# Designing a minibinder against a Rhodocytophaga ABC transporter ATPase

This site asks a binder to cover aromatic rings while accommodating the charges around them. Tryptophan, tyrosine and phenylalanine lie among lysines, arginines and acidic residues, so a side chain placed against a ring may also land beside a charge. The target was an ABC transporter ATPase from Rhodocytophaga, possibly a single domain of it, and the binder was a minibinder of 87 residues. Every structure and binding effect described here was computed, and none was measured.

Target sequence: MFVDFEQMPAHAKVWVYQANRTLDKKTQKVILDNLKNFIEDWDAHGKTLKGSAILLYNLFLILAVDEEHNLASGCSIDKSVHYLKDLGTHLDIDFFDRSKQAFVQNGGIVLENFRNLKTHISAGMIEKETLTFNNAVTTVGEMKSDWQVPAGESWLAKYFQN

Starting binder: SRRRRRRRLREEVLRELELFSDEELQEFLEFLQGLMFESENAEEDIEVEPEVEVDGERVRVRLRGDPELMIDAVYEVLQENNLKSNQ

Predicted starting complex, target first:
């Protein structure tokens, strides 16, 4: 059962998927229309899941489940992962790329390959106050409070202190 | 083949990561991200021996694979553990 993301309570479970590139609005609509169809039939042990999906910053796909309705299962999450991999292959998008860090710069989102981060930090192009993302957040509440963080308060912190 | 070897390594990493707590998984994620940050060739296999606590004892767990493979495996285990937190 698909519901609007705004209906998800703070305790709803989330999974953040960072695409390997920023996405135009036409592509985002295709992704969300396909995910809506998947979520309408999404179940665990034959019981309907109350779920949602949203794209944020033209980059992050957020999948959510309100488990006060029904609990998700390992099998139900495996189906969502397979669906995203298949959809990504069709659209030439990798939702599981782990090689890039996203930053908020110049009023938008910039993807930096990890190989370039050292140079860009040394050059002052990325500062400890530059916002970045912790994609390991697990609930809607954590996403609202802990997902977006200054780089100096992230795993990058140790690279700014000299 | 290289693809079959990488799949086998990934399965081994996933199995070993089940010994990790969520806190240890997040610490390991940060360690792997640091390795990718400091490496100019993150596609090569590495061997690491993170320490985790199992039944009150510190255990060294041997993991092999490229850092991106391990990061992906950490996210998968965190996603599975997220499901179990409401039990």

In the starting model, the binder's second helix lay against target Phe114, Trp155 and Tyr159. Its third helix ran from target Arg98 toward the strand bearing Lys13 and Trp15. Each design was made from, and compared with, the best sequence up to that point, called the parent sequence.

## The second helix and the target's aromatic patch

The first design changed binder glutamate 38 to proline and glutamate 40 to leucine, and it was predicted to weaken binding greatly. Glu38, in the second helix, had hydrogen-bonded to target Tyr159, while Glu40, in the following loop, only grazed target Arg115. The variant had no reliable pose and was discarded. Proline cannot make that side-chain bond and tends to disrupt helices, but the leucine may also have contributed.

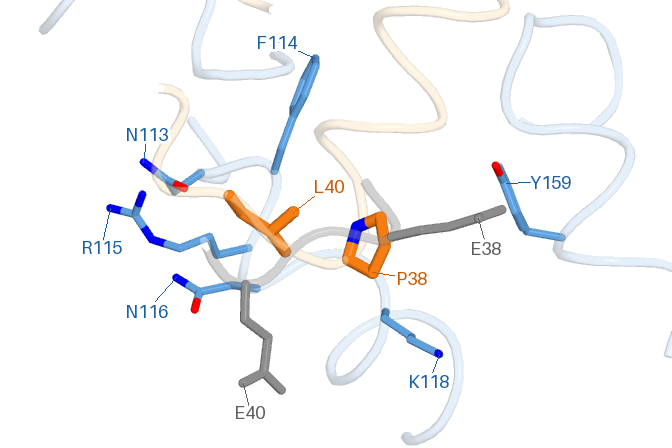
Glutamate 38 to proline and glutamate 40 to leucine, overlaid on the parent's pose near target Arg115 and Tyr159, with old side chains in gray, new ones in orange and target residues in blue. Dashes in these pictures mark polar contacts in a single prediction; the text goes by what most predictions agree on, which may be fewer bonds.

Replacing methionine 36 with arginine was computed to be strongly unfavorable. The methionine had rested on target Ser99 and Phe114, and the arginine variant could not be placed with confidence. A positive charge may be poorly suited to a spot so close to target Arg98. The parent sequence was kept.

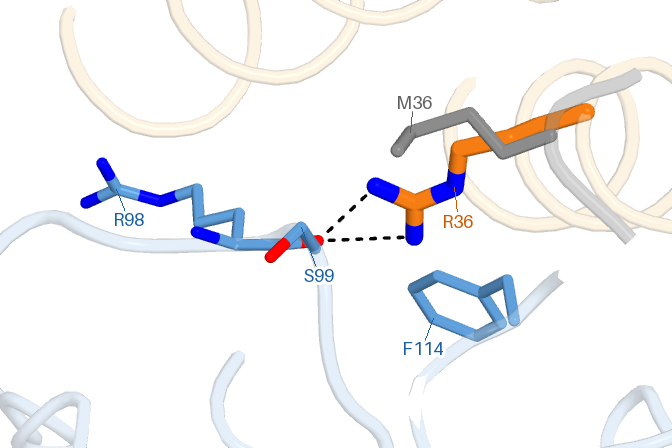
Methionine 36 to arginine, with target Arg98, Ser99 and Phe114.

Glutamine 33 to leucine came out about level in the prediction and was not adopted. Both side chains lay against target Phe114 and Trp155, with only small contact shifts elsewhere. This position in the second helix apparently needed to cover the rings but gained nothing from being more hydrophobic.

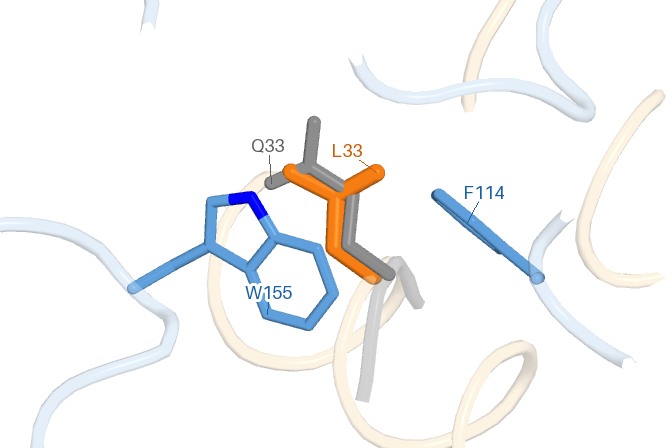
Glutamine 33 to leucine, beside target Phe114 and Trp155.

A design combining glutamate 30 to aspartate with methionine 36 to tyrosine came out ahead in the prediction. Asp30 stayed against target Trp155, while Tyr36 kept the methionine's contacts and also reached target Arg98. Binder Phe37 shifted toward target Phe114 and away from Ile121 and Leu156. An uncharged ring plausibly suits a spot between an arginine and a phenylalanine, although neither replacement was tested alone. Both entered the parent sequence.

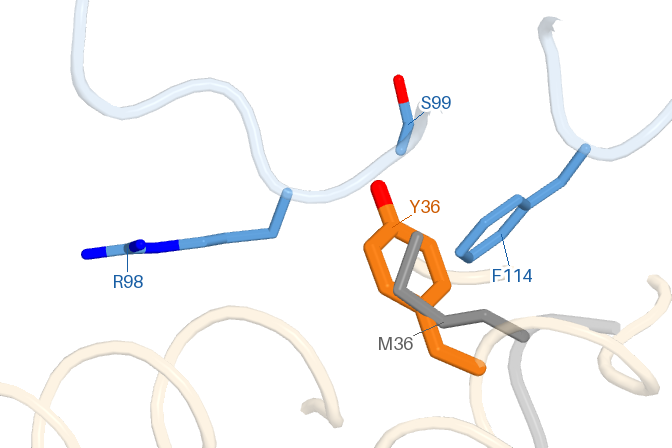
Methionine 36 to tyrosine, with target Arg98, Ser99 and Phe114.

Changing phenylalanine 37 to methionine together with tyrosine 75 to asparagine was predicted to weaken binding sharply. Phe37 had sat among target Phe114, Leu117, Lys118, Trp155 and Tyr159, and Tyr75, on the third helix, had covered target Arg98 and Ala136. No dependable pose emerged, and the pair was dropped. With a ring removed from each helix, the loss could not be assigned to either.

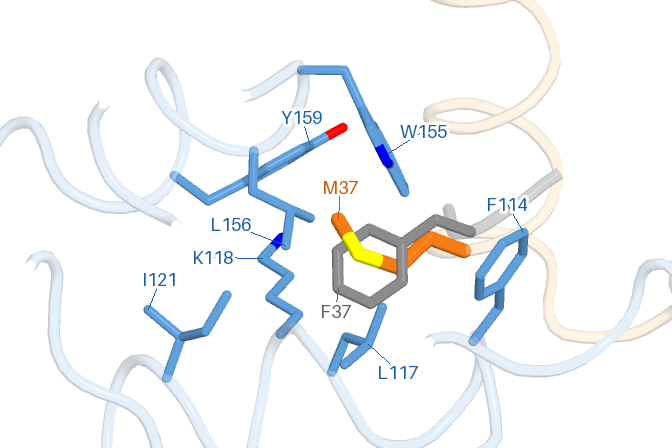
Phenylalanine 37 to methionine, among target residues including Phe114, Lys118, Trp155 and Tyr159.

On its own, glutamate 38 to aspartate was computed to be unfavorable, so glutamate stayed. The aspartate still touched and hydrogen-bonded to target Tyr159, and the contacts therefore did not explain the result. The shorter side chain may have reached its partner with poorer geometry, or supported the helix less well.

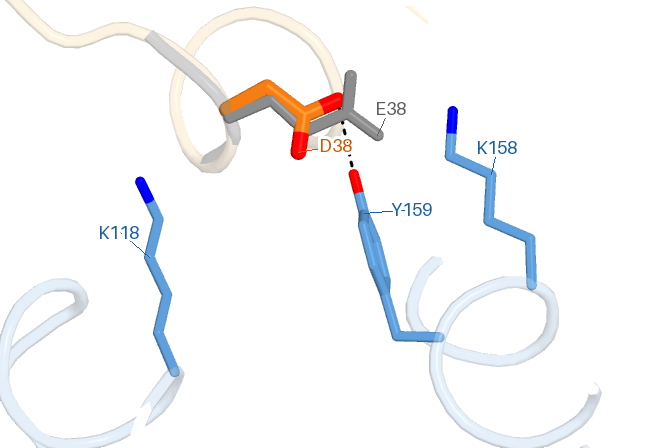
Glutamate 38 to aspartate, near target Lys118, Lys158 and Tyr159.

## The far end of the third helix

Leucine 83 to alanine came out far ahead in the prediction and joined the parent sequence. The leucine had pressed against target Trp15, Ala72, Ser73 and Ile77, whereas alanine touched only Ser73 and Ile77. On the second helix, binder Phe37 regained target Ile121 and Leu156, and Tyr36 left target Arg98. Leucine may have been too bulky here, with a methyl group letting both helices seat more comfortably.

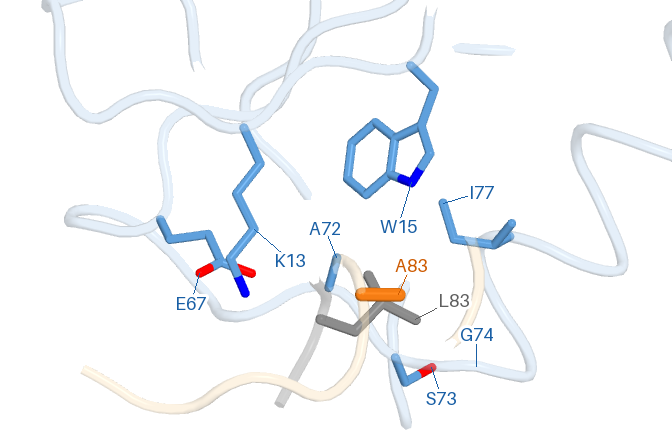
Leucine 83 to alanine, with target Trp15, Ala72, Ser73 and Ile77.

The next design replaced leucine 78 with glutamate and asparagine 82 with glutamine, and it was computed to be highly unfavorable. Leu78 had only brushed target Ala136. Asn82 had lain against target Lys13, Trp15 and Thr138, hydrogen-bonding to the backbones of Val14 and Thr138. The variant lacked a trustworthy pose and was set aside. A longer amide could have overshot those backbone partners, or the new charge could have disturbed the binder's own packing.

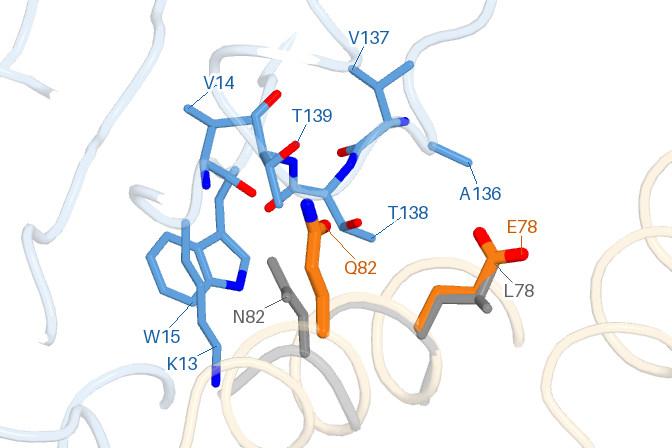
Asparagine 82 to glutamine and leucine 78 to glutamate, overlaid on the parent's pose near target Val14, Trp15, Ala136 and Thr138.

Glutamate 80 to aspartate, paired with alanine 83 to serine, fell far behind in the prediction and was not kept. Asp80 lost the glutamate's contact with target Gly74 but remained near the like charge of target Asp78. Ser83 added a contact with target Ala72 and a hydrogen bond to the Gly74 backbone, while binder Ser85 lost a backbone bond to target Lys13. The new bond may not have repaid the cost of burying a hydroxyl, and both incoming residues favor helices less than those they replaced.

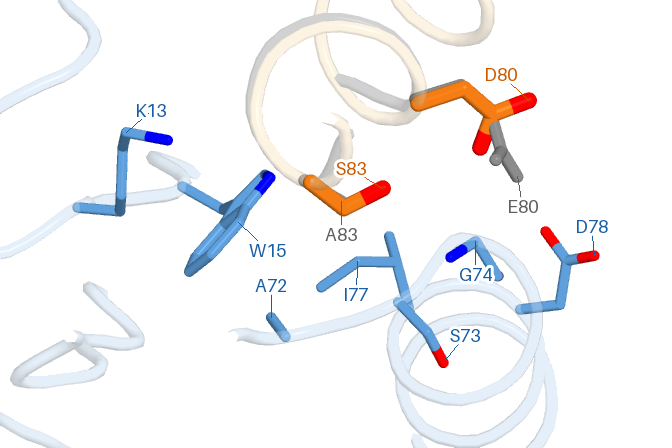
Alanine 83 to serine and glutamate 80 to aspartate, near target Ser73, Gly74, Ile77 and Asp78.

## The second helix and its adjoining loop

Binding was predicted to weaken greatly when glutamate 40 was changed to isoleucine, and the parent sequence stood. Neither side chain held a stable contact with the target. Elsewhere, binder Phe37 slipped off target Ile121 and Leu156, and binder Arg10 approached the like charge of target Lys85. The cause was unclear, but glutamate may have helped shape the loop or offset the positive charge around target Arg115.

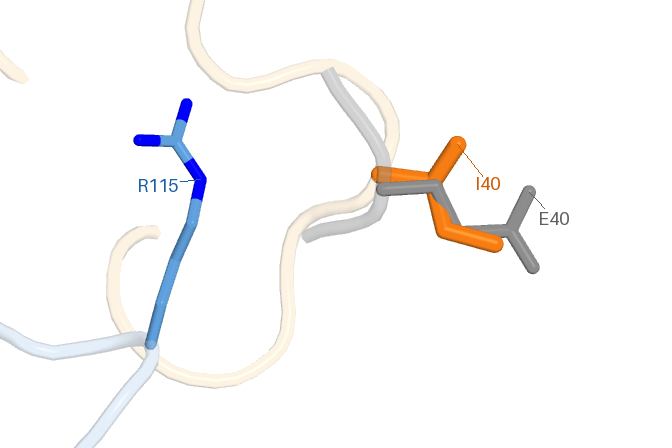
Glutamate 40 to isoleucine, with target Arg115.

Glutamate 38 to leucine was also computed to be strongly unfavorable and was discarded. Leucine could not reproduce the hydrogen bond to target Tyr159, and no convincing pose was found. Taken with the aspartate result, this suggested that both the acidic group and its reach mattered beside target Lys118 and Lys158.

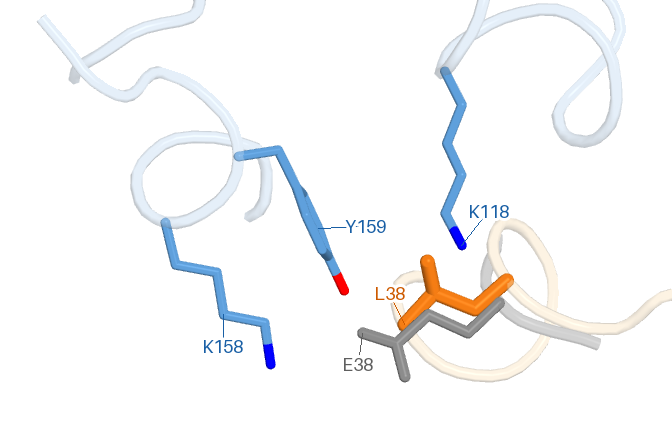
Glutamate 38 to leucine, overlaid on the parent's pose near target Lys118, Lys158 and Tyr159.

A design with glutamate 40 to arginine and alanine 42 to asparagine came out far behind in the prediction. These loop residues had made little contact, with Ala42 just reaching target Arg115, yet the variant's placement became uncertain. Reversing a charge near that arginine was a plausible cause, though the asparagine's share was unknown. Neither replacement was retained.

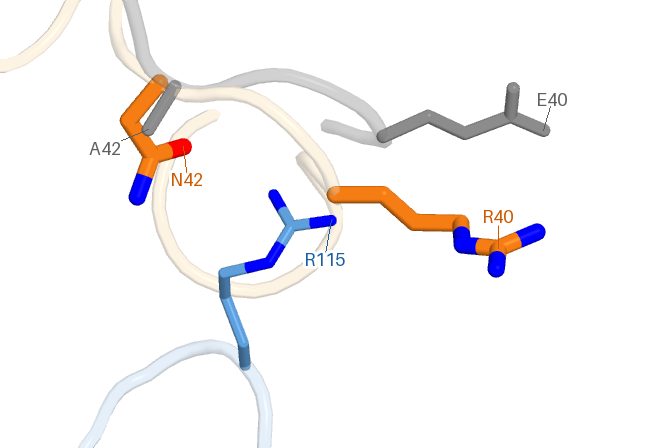
Glutamate 40 to arginine and alanine 42 to asparagine, overlaid on the parent's pose near target Arg115.

Glutamine 26 to arginine, made with phenylalanine 37 to alanine, was predicted to strengthen binding. Earlier in the second helix, Gln26 had scarcely met target Ala136, but Arg26 hydrogen-bonded to its backbone. Ala37 gave up the phenylalanine's broad hydrophobic contact and touched only target Trp155. Meanwhile, binder Glu38 formed a salt bridge with target Lys118, and binder Tyr36 reached target Arg115. Removing the ring may have made room for these interactions, or the arginine may have outweighed its loss. Both replacements passed into the parent sequence.

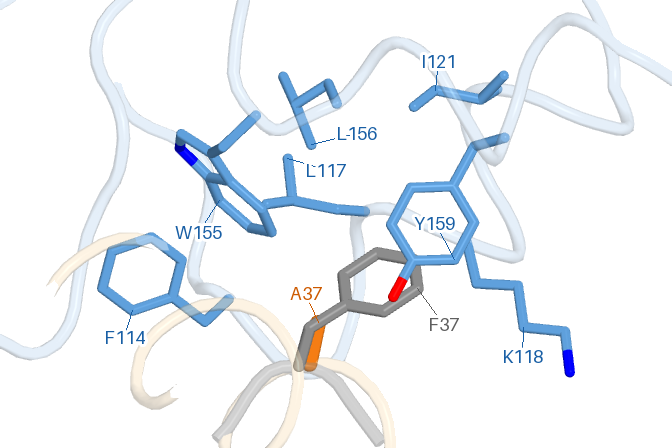
Phenylalanine 37 to alanine, with target residues including Leu117, Lys118, Trp155 and Tyr159.

## The third helix along the target's strand and loops

Replacing both asparagine 82 and alanine 83 with tyrosine was computed to be very unfavorable. Tyr82 bonded to the backbone of target His11 but lost the asparagine's bonds to Val14 and Thr138. Tyr83 spread across target Lys13, Trp15, Glu67, Ala72 and Ile77, while binder Gln79 lost contact with target Tyr17. The two rings probably crowded this end of the helix out of its earlier fit, and they were not carried forward.

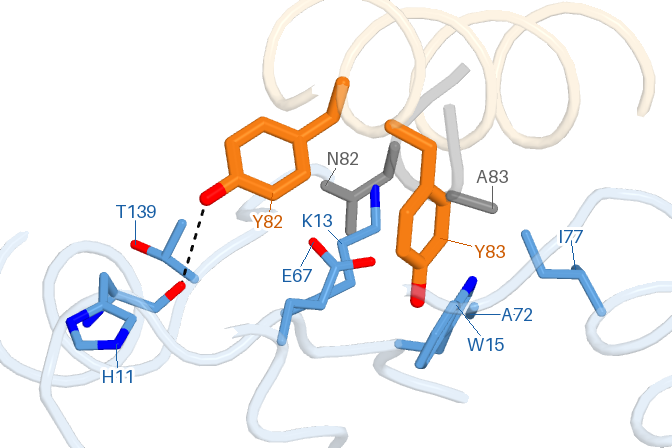
Alanine 83 to tyrosine and asparagine 82 to tyrosine, near target His11, Lys13, Trp15 and Ile77.

Glutamate 80 to glutamine with alanine 83 to glycine left predicted binding essentially unchanged, so the parent sequence remained. Gln80 exchanged an unfavorable charge pairing with target Asp78 for a hydrogen bond, bonded to the Gly74 backbone and touched Ile77. Gly83 lost alanine's packing but made a backbone-to-backbone bond with target Ser73. Glycine's cost to helix stability may have canceled these gains.

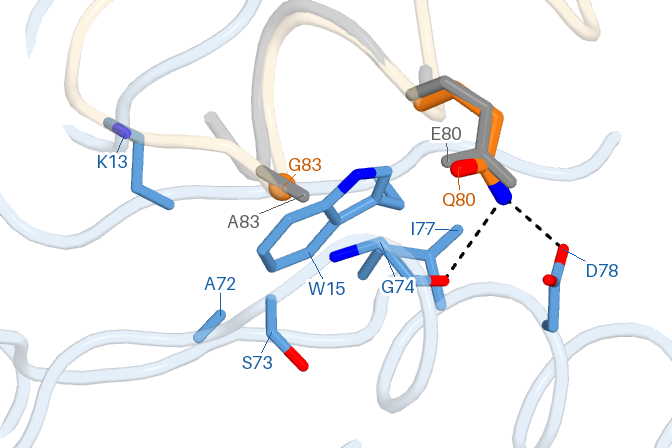
Alanine 83 to glycine and glutamate 80 to glutamine, with target Ser73, Gly74, Ile77 and Asp78.

Tyrosine 75 to histidine, combined with serine 85 to glutamate, came out behind in the prediction and was not adopted. His75 still lay on target Arg98 but no longer covered Asn135 and Ala136. Glu85 lost the serine's hydrogen bond to target Lys13 and formed no lasting contact, despite their opposite charges. Either loss could have explained the outcome.

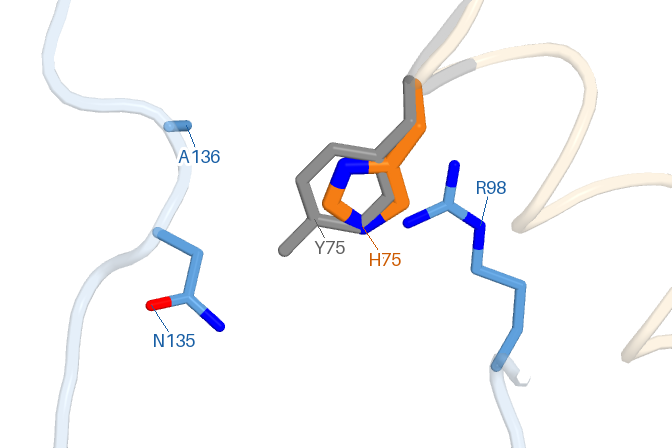
Tyrosine 75 to histidine, with target Arg98, Asn135 and Ala136.

## What the target wants from a binder

The best design was the one that introduced Arg26 and Ala37 into a parent sequence already carrying Asp30, Tyr36 and Ala83. It came out far ahead of the starting binder in the prediction, and its interface was modelled with confidence.

Final binder: SRRRRRRRLREEVLRELELFSDEELREFLDFLQGLYAESENAEEDIEVEPEVEVDGERVRVRLRGDPELMIDAVYEVLQENNAKSNQ

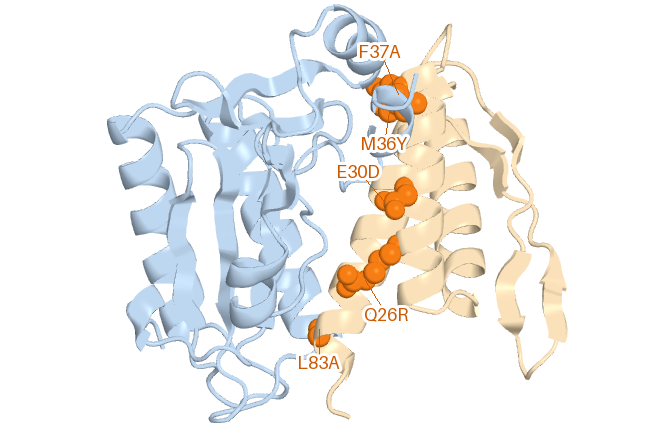
The final complex, with the target in pale blue, the binder in pale orange and side chains that differ from the start as orange spheres.

On the binder's second helix, the predictions favored an uncharged side chain such as tyrosine at position 36, against target Phe114, and glutamate at 38, between target Lys118 and Tyr159. Glutamine and leucine served equally at 33. Arginine at 26 and alanine at 37 were favored as a pair, as were Asp30 and Tyr36. Glutamate was preferred at loop position 40, although only its backbone bonded to target Arg115 in the final model.

On the third helix, binder Ile71, Asp72 and Tyr75 surrounded target Arg98, and Gln79 lay on target Trp15 and Tyr17, though none was varied alone. The predictions favored keeping the ring of Tyr75, the short amide of Asn82 and the hydroxyl of Ser85, on evidence from paired replacements. The clearest single gain came from a small, nonpolar alanine at 83.

The predictions argued against arginine at 36, a shorter or nonpolar side chain at 38, hydrophobic or positive residues at 40, and bulk at 82 and 83. Overall, they favored a close fit and well-placed polar groups over simply covering more of the target.